The starting design is a nanobody that sits against a glycoside hydrolase family 16 protein from Thalassolituus sp., using CDR2, CDR3 and a little of its framework.

Target: MQYQPGRRRDAINHPNSVEVVDGRLIITTSSQGGETPTTGMIRTKKEFLYGYFETKVRFQKHQGHWSAMWLQSSIINQFLTPTQGGVEFDIFEYRANQPDIIQTALHWGGYGDNHQIQKQLSEISNNTENPWYIIGGLWTEAGWKVYINGNKYAEFDHPVSSQFQYIVLSLEVSKWAGEIPKNQFQDSVEFDYIRVYGEFK

Starting nanobody: EVQLVESGGGLVQPGGSLRLSCAASGFIIRNYDMSWVRQAPGKGLEWVSYIENGDGIANYADSVKGRFTISRDNSKNTLYLQMNSLRAEDTASYYCARDRYKGDDYDVWGQGTLVTVSS

Here is the predicted structure of the unmutated complex.
Amino acid sequence: MQYQPGRRRDAINHPNSVEVVDGRLIITTSSQGGETPTTGMIRTKKEFLYGYFETKVRFQKHQGHWSAMWLQSSIINQFLTPTQGGVEFDIFEYRANQPDIIQTALHWGGYGDNHQIQKQLSEISNNTENPWYIIGGLWTEAGWKVYINGNKYAEFDHPVSSQFQYIVLSLEVSKWAGEIPKNQFQDSVEFDYIRVYGEFK
Amino acid sequence: EVQLVESGGGLVQPGGSLRLSCAASGFIIRNYDMSWVRQAPGKGLEWVSYIENGDGIANYADSVKGRFTISRDNSKNTLYLQMNSLRAEDTASYYCARDRYKGDDYDVWGQGTLVTVSS
Repeated sequence: MQYQPGRRRDAINHPNSVEVVDGRLIITTSSQGGETPTTGMIRTKKEFLYGYFETKVRFQKHQGHWSAMWLQSSIINQFLTPTQGGVEFDIFEYRANQPDIIQTALHWGGYGDNHQIQKQLSEISNNTENPWYIIGGLWTEAGWKVYINGNKYAEFDHPVSSQFQYIVLSLEVSKWAGEIPKNQFQDSVEFDYIRVYGEFK
Repeated sequence: EVQLVESGGGLVQPGGSLRLSCAASGFIIRNYDMSWVRQAPGKGLEWVSYIENGDGIANYADSVKGRFTISRDNSKNTLYLQMNSLRAEDTASYYCARDRYKGDDYDVWGQGTLVTVSS
């Protein structure tokens, strides 16, 4: 679990924004008003090649930040092709200003002039009685699938990755998720578990 | 050469409307996230509106929501800002900016176009 504090997008990532409480991982975005917010981003030390990556998650409530579970390649900026450089797989991205939608995305070719994106928006039902979602991303040689509460919501058969990749959990701040309130603000995403199924090498 | 050029600014009375244009060259506008950002005289930069690549979702600052609409015409490689119900506090230089990824890093800016809202 390696994370450096520092500026990212419209926030400062801070280790104190990530806590484990009663076996749940909580990432909190905070602002005291008029200041750059603090938030958190963490990764696994372990890397994976293929598998099923599942979380039980309770989304944040307010706009201005988005929660995500995603897979990243440490060499994604070094190569233009997905087989050599890997593929960022955003299993879910949730923005509260779009409360009925989860985004799944693939990125490859680095984040410069050759950056490529393929994405799918999935409708979800807002269940006020049960705010928890079980979301899983399947990564195989044949591509990628995303399941929400056991139902397939997204599927991509290209591009594929054959590179070891790590899990990232984040709550990020930018105008992509709308505007953070200008006065005092605090809001969190909660992860009850992260589970990986499949064969490792 | 990658370039953004704004136009359509001018003097308008309160309650009036303007449409700003931002012509892009050297890249395909629909492949990038784009923003409008403004700067009132003597003030800092204020984000106004954001539109995702691929004809995606638009977001607005609370101060302009319901009055301003961001859009683009991919066939003309041009970004627009329709500004309705203008107020004196909307007076600013308006810039379009290209975002690398999800509202973090504006790597290309236009020269700006001045909007003055005054009686």

Residues are numbered sequentially along each chain, without an antibody numbering scheme. All structures and outcomes here are computed, and none has been confirmed by experiment.

In CDR2, E52 forms salt bridges with target R95 and K119 and a hydrogen bond with W176, while Y50 and N59 meet the target loop around K175 and W176. In CDR3, K102 lies against target W66 and W176 and pairs with E93, and Y101 rests on target H107 and H115. Edits always refer to the nanobody, and each design is compared with the current lead, initially this one.

The first design combines E52L and N53W and ranks far lower. The complex has no reliable pose, so its new contacts are unknown. Leucine cannot replace the salt bridges of E52, and tryptophan adds bulk where N53 only grazed target I117 and K119. Either could be responsible.

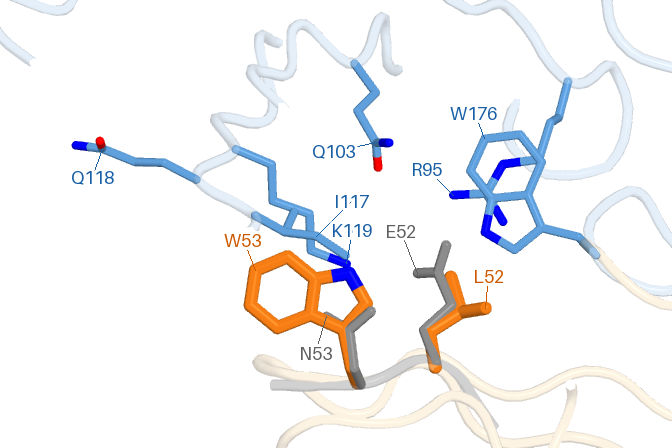
E52L and N53W are laid onto the earlier pose near target R95, K119 and W176, with old side chains gray, new ones orange and target residues blue. Here and below, any dashes link polar atoms that lie close in one sampled model; only those that persist from model to model count as bonds in the text.

Y50L with D55F is favored by the calculation. D55 had no steady partner, whereas phenylalanine covers target K119, Q120 and L121, a stretch of strand whose aliphatic carbons can support a ring. L50 keeps the contact with target W176 but gives up K175, and framework D62 and K65 gain hydrogen bonds to target Q63. The added packing is a plausible cause, though the edits are not separated. Both enter the current lead.

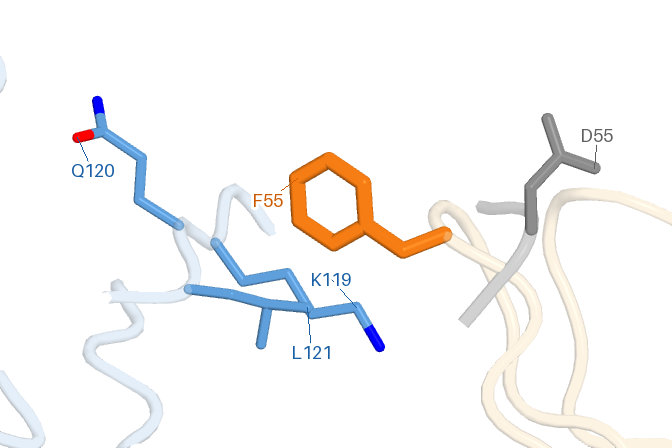
D55F is shown beside target K119, Q120 and L121, with the old binder laid onto the new pose.

The pair N53F and Y101W is strongly disfavored. In the current lead, N53 hydrogen-bonds to target K119 through both backbone and side chain, and F53 trades these bonds for packing on I117 and K119. W101 keeps its backbone bond to target R9 but shifts from H107 to Y111. The new packing seems a poor exchange for what is lost.

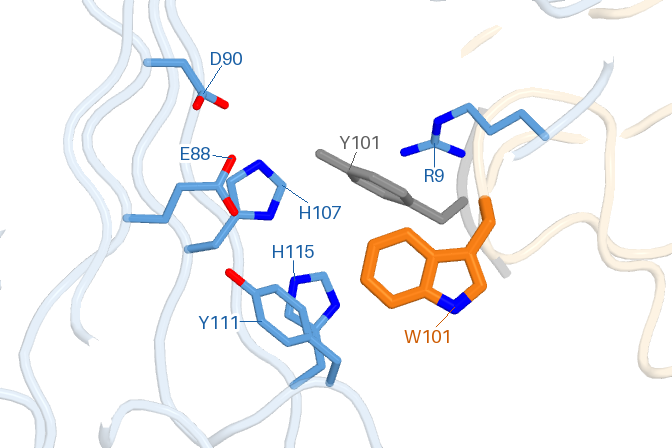
Y101W is shown with target R9, H107, Y111 and H115.

D104S leaves the ranking about where it was. Serine still lies against target R9 but cannot form the aspartate's salt bridge, so that ion pair appears to contribute little. The lead keeps D104.

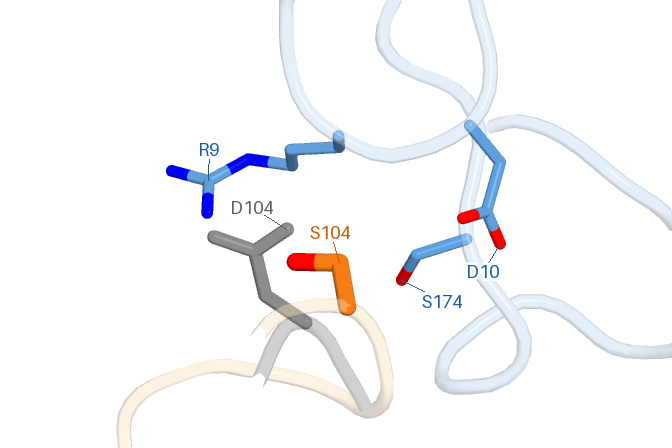
D104S is shown with target R9, D10 and S174.

Combining N53I with D104R ranks much lower, and no dependable pose emerges. Isoleucine removes the amide that bonded to target K119, while arginine brings a positive charge toward target R9. Both are plausible penalties.

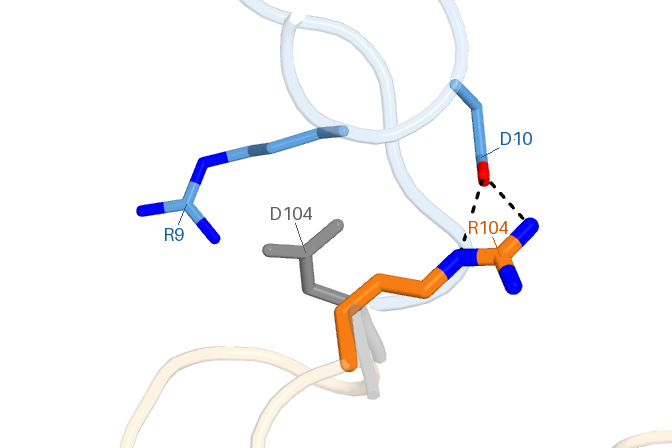
D104R is shown near target R9 and D10.

The calculation strongly disfavors L50N with K102R and cannot place the nanobody with confidence. Asparagine puts a polar group where leucine touched target W176. Arginine preserves the charge of K102, but its broad tip may fit poorly among target W66, W176 and E93.

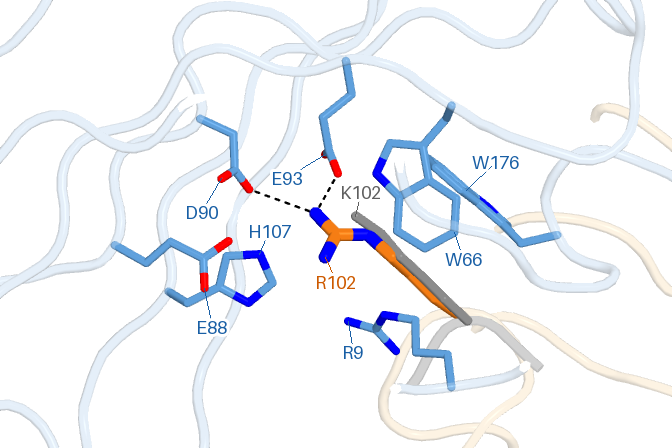
K102R is shown with target W66, E93 and W176.

F55S together with K102E ranks lower. Serine only brushes target L121, giving up the ring's coverage. E102 still packs on target W66 and W176 and finds a salt bridge with R9, but its negative charge now lies near the acidic D90 and E93. Lost packing and repulsion may both count.

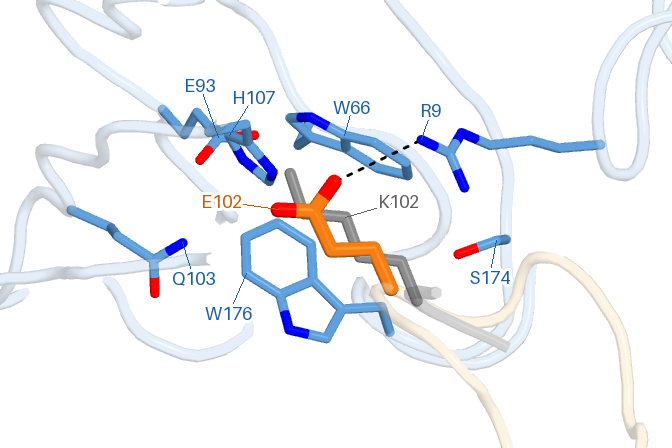
K102E is shown with target R9, W66, E93 and W176.

A design carrying F55M and Y101E is disfavored. Of the three target residues under F55, methionine retains only L121. Glutamate loses the tyrosine's packing on target H107 and its backbone bond to R9, so the interface thins at both positions.

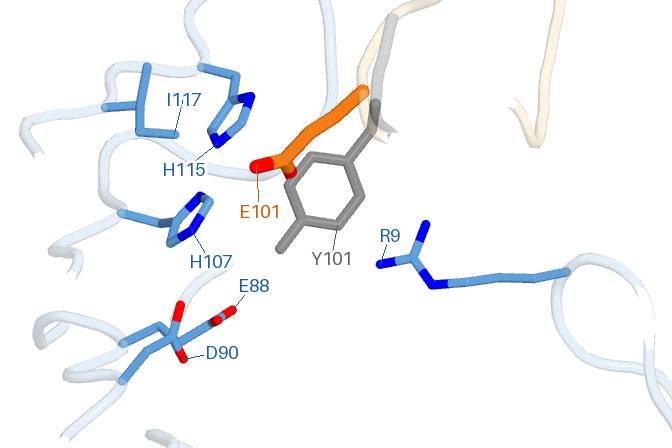
Y101E is shown near target R9, H107, H115 and I117.

With N59S, the ranking is essentially unchanged. Asparagine bonded to target N97 and the backbone of W176, while the shorter serine bonds to the backbone of K175. A small polar residue seems to have more than one way to engage this loop. N59 stays.

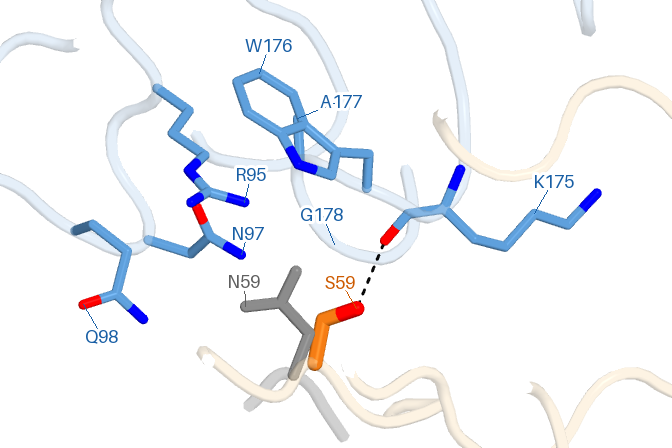
N59S is shown with target N97, K175 and W176.

K102L alone ranks lower. Leucine preserves the packing on target W66 and W176 and the backbone bond to S174, and it also touches R9. The salt bridge with target E93 disappears, which suggests that lysine's charged tip matters in addition to its hydrocarbon stem.

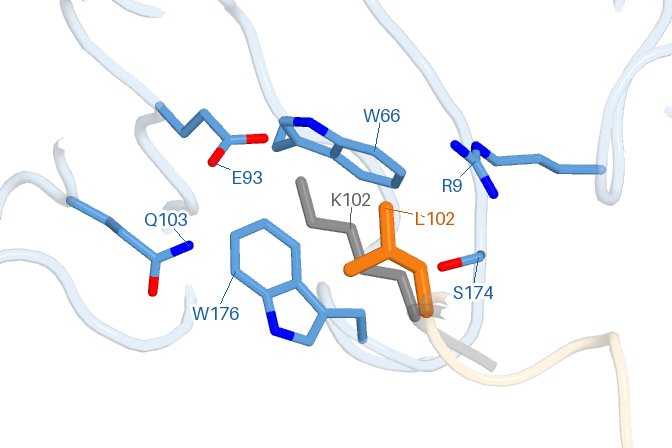
K102L is shown with target W66, E93, S174 and W176.

G54F with Y101L ranks higher. Glycine made no lasting contact, but F54 lies on target I117 and K119, extending the nonpolar patch beside F55. L101 keeps the backbone bond to target R9 and packs on both H107 and H115, so an aromatic ring is evidently not required there. These gains may outweigh the loss of E52's packing on target W176 and D62's bond to target Q63. The current lead takes both edits.

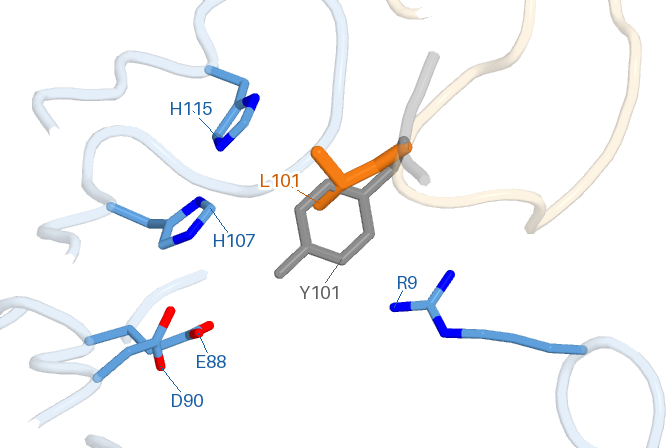
Y101L is shown with target R9, H107 and H115.

L50V paired with F55M is heavily disfavored, leaving no trustworthy pose. The shorter, branched valine may fail to reach target W176, and methionine covered less of the strand than F55 in the earlier design that carried it. Their separate costs are unknown.

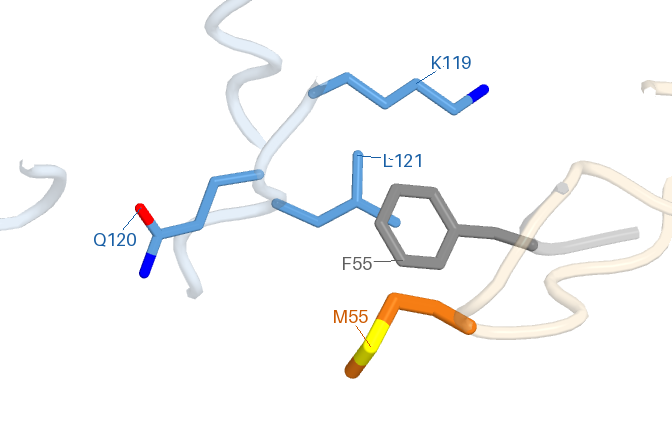
F55M is shown beside target K119, Q120 and L121.

On its own, F55L is disfavored by the calculation. Leucine touches target K119 and L121 but misses Q120, and neighboring F54 loses its contact with K119. Small gains at E52 and D62 do not make up the difference. Hydrophobicity alone seems insufficient here, and the broad ring probably supplies a better fit.

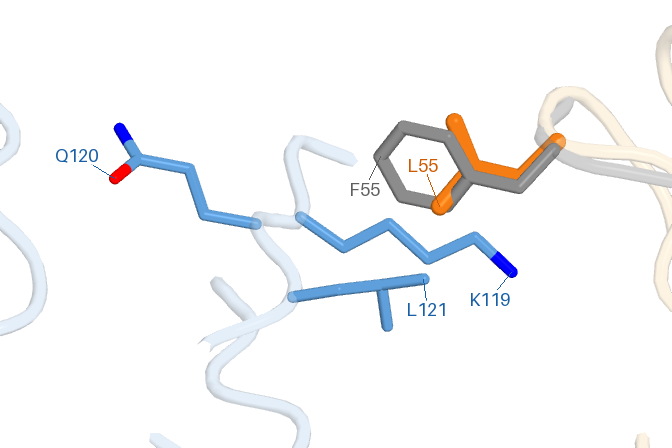
F55L is shown beside target K119, Q120 and L121.

The combination of F54G and K102Y ranks lower. Returning to glycine removes the packing on target I117 and K119. Tyrosine makes extensive contacts, including hydrogen bonds to target E93 and H107, but it forms no salt bridge. L50 also loses target W176, and L101 loses target H107. More contacts at one position need not improve the whole interface.

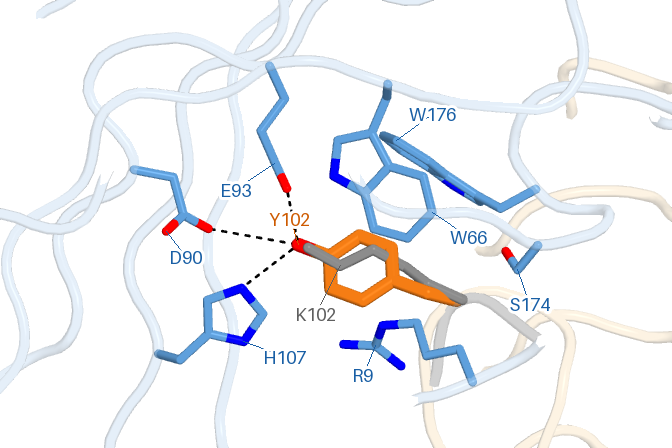
K102Y is shown with target W66, E93, H107 and W176.

E52W and N59Q together rank far lower, with the pose left uncertain. Tryptophan removes the charge that paired with target R95 and K119, and glutamine's extra length may misplace the amide that bonded to N97 and the nearby backbone. The tolerance for serine at 59 points toward E52W, without proving it.

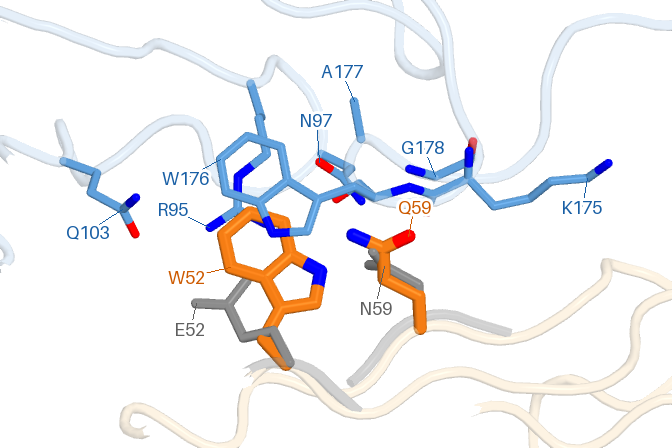
E52W and N59Q are laid onto the earlier pose near target R95, N97, K175 and W176.

E52T with D104F is strongly disfavored and again yields no reliable pose. Threonine is short and neutral, unable to bridge target R95 and K119, while phenylalanine replaces the acid beside target R9. Since D104S lost that ion pair harmlessly, the likelier causes are the missing charge at 52 or the bulk at 104.

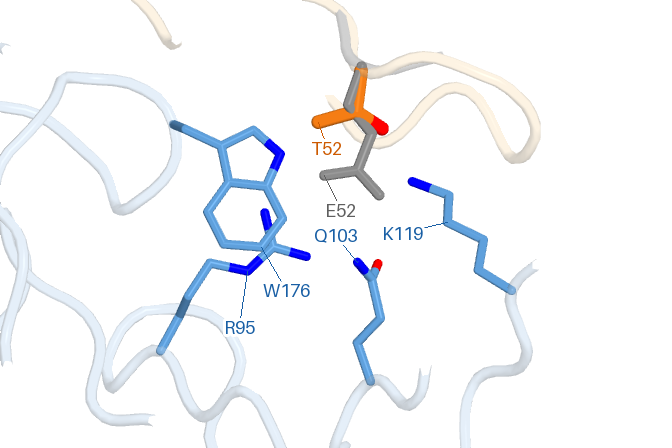
E52T is laid onto the earlier pose near target R95, K119 and W176.

The single edit G103L ranks far lower. Glycine only skimmed target R9, S174 and W176, and with leucine the complex has no convincing arrangement. A large side chain may crowd the site or disturb the loop that positions K102.

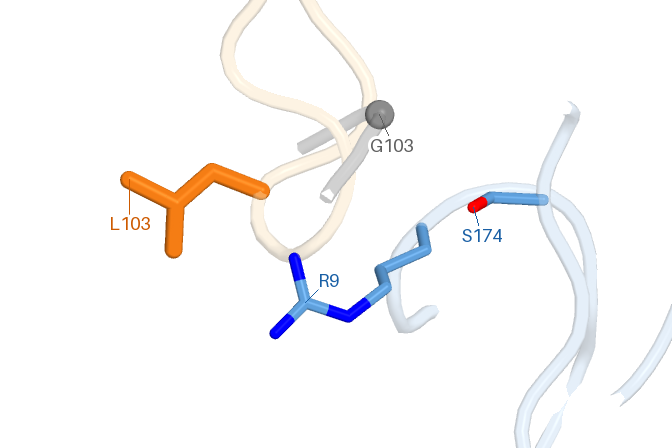
G103L is laid onto the earlier pose near target R9 and S174.

G103S is favored by the calculation. Serine makes only glancing contact with target R9 and D10, which does not explain the gain, but its surroundings shift. K102 gains a backbone bond to target R9, L101 moves from target H107 to Y111, and D104 gives up its salt bridge with R9. A small side chain may settle CDR3 in a better position, and the edit is kept.

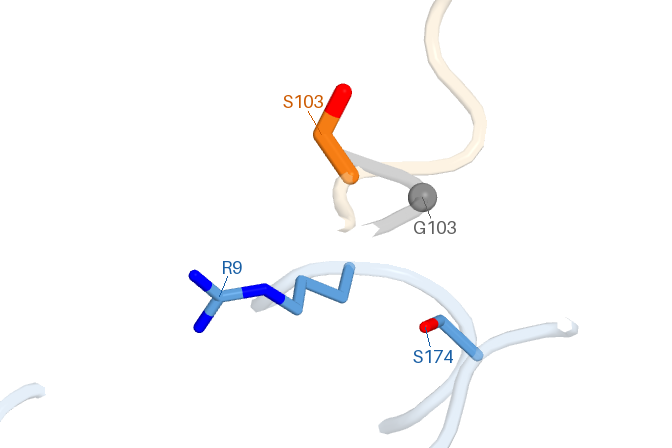
G103S is shown with target R9 and S174.

The best design overall carries Y50L, G54F, D55F, Y101L and G103S. It ranks far higher than the start and has a confidently predicted interface, in which R100 pairs with target D113 and D104 with target K175.

Final nanobody: EVQLVESGGGLVQPGGSLRLSCAASGFIIRNYDMSWVRQAPGKGLEWVSLIENFFGIANYADSVKGRFTISRDNSKNTLYLQMNSLRAEDTASYYCARDRLKSDDYDVWGQGTLVTVSS

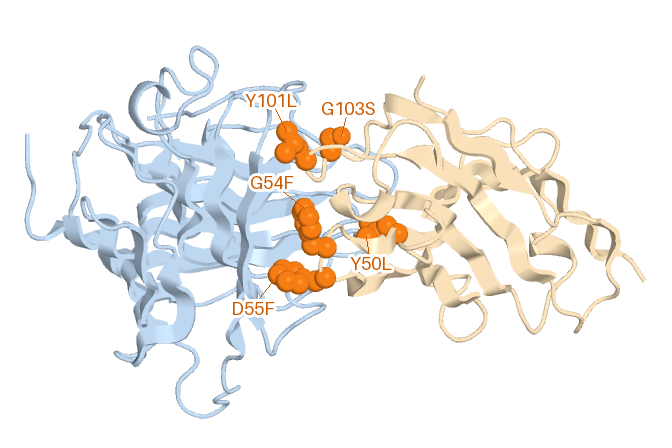
The final complex is shown with the target pale blue, the nanobody pale orange and the side chains that differ from the start as orange spheres.

Against this target, the predictions favor nonpolar coverage of the strand from I117 to L121, flanked by matched charges. Phenylalanine suits nanobody position 55 better than leucine, and a second phenylalanine at 54 belongs to a favored pair. Lysine is preferred at 102, where it packs on target W66 and W176 and reaches E93. Glutamate at 52, facing target R95 and K119, and asparagine at 53, bonding to K119, also look worth keeping, although both were changed only in pairs.

Leucine fits at 50 and 101, and serine is favored at 103. Positions 59 and 104 accept serine with little change. The calculations argue against bulk at 103, loss of the positive charge at 102 and smaller side chains at 55. Less certainly, they also disfavor neutral residues at 52, hydrophobic ones at 53, arginine at 102 and large side chains at 104.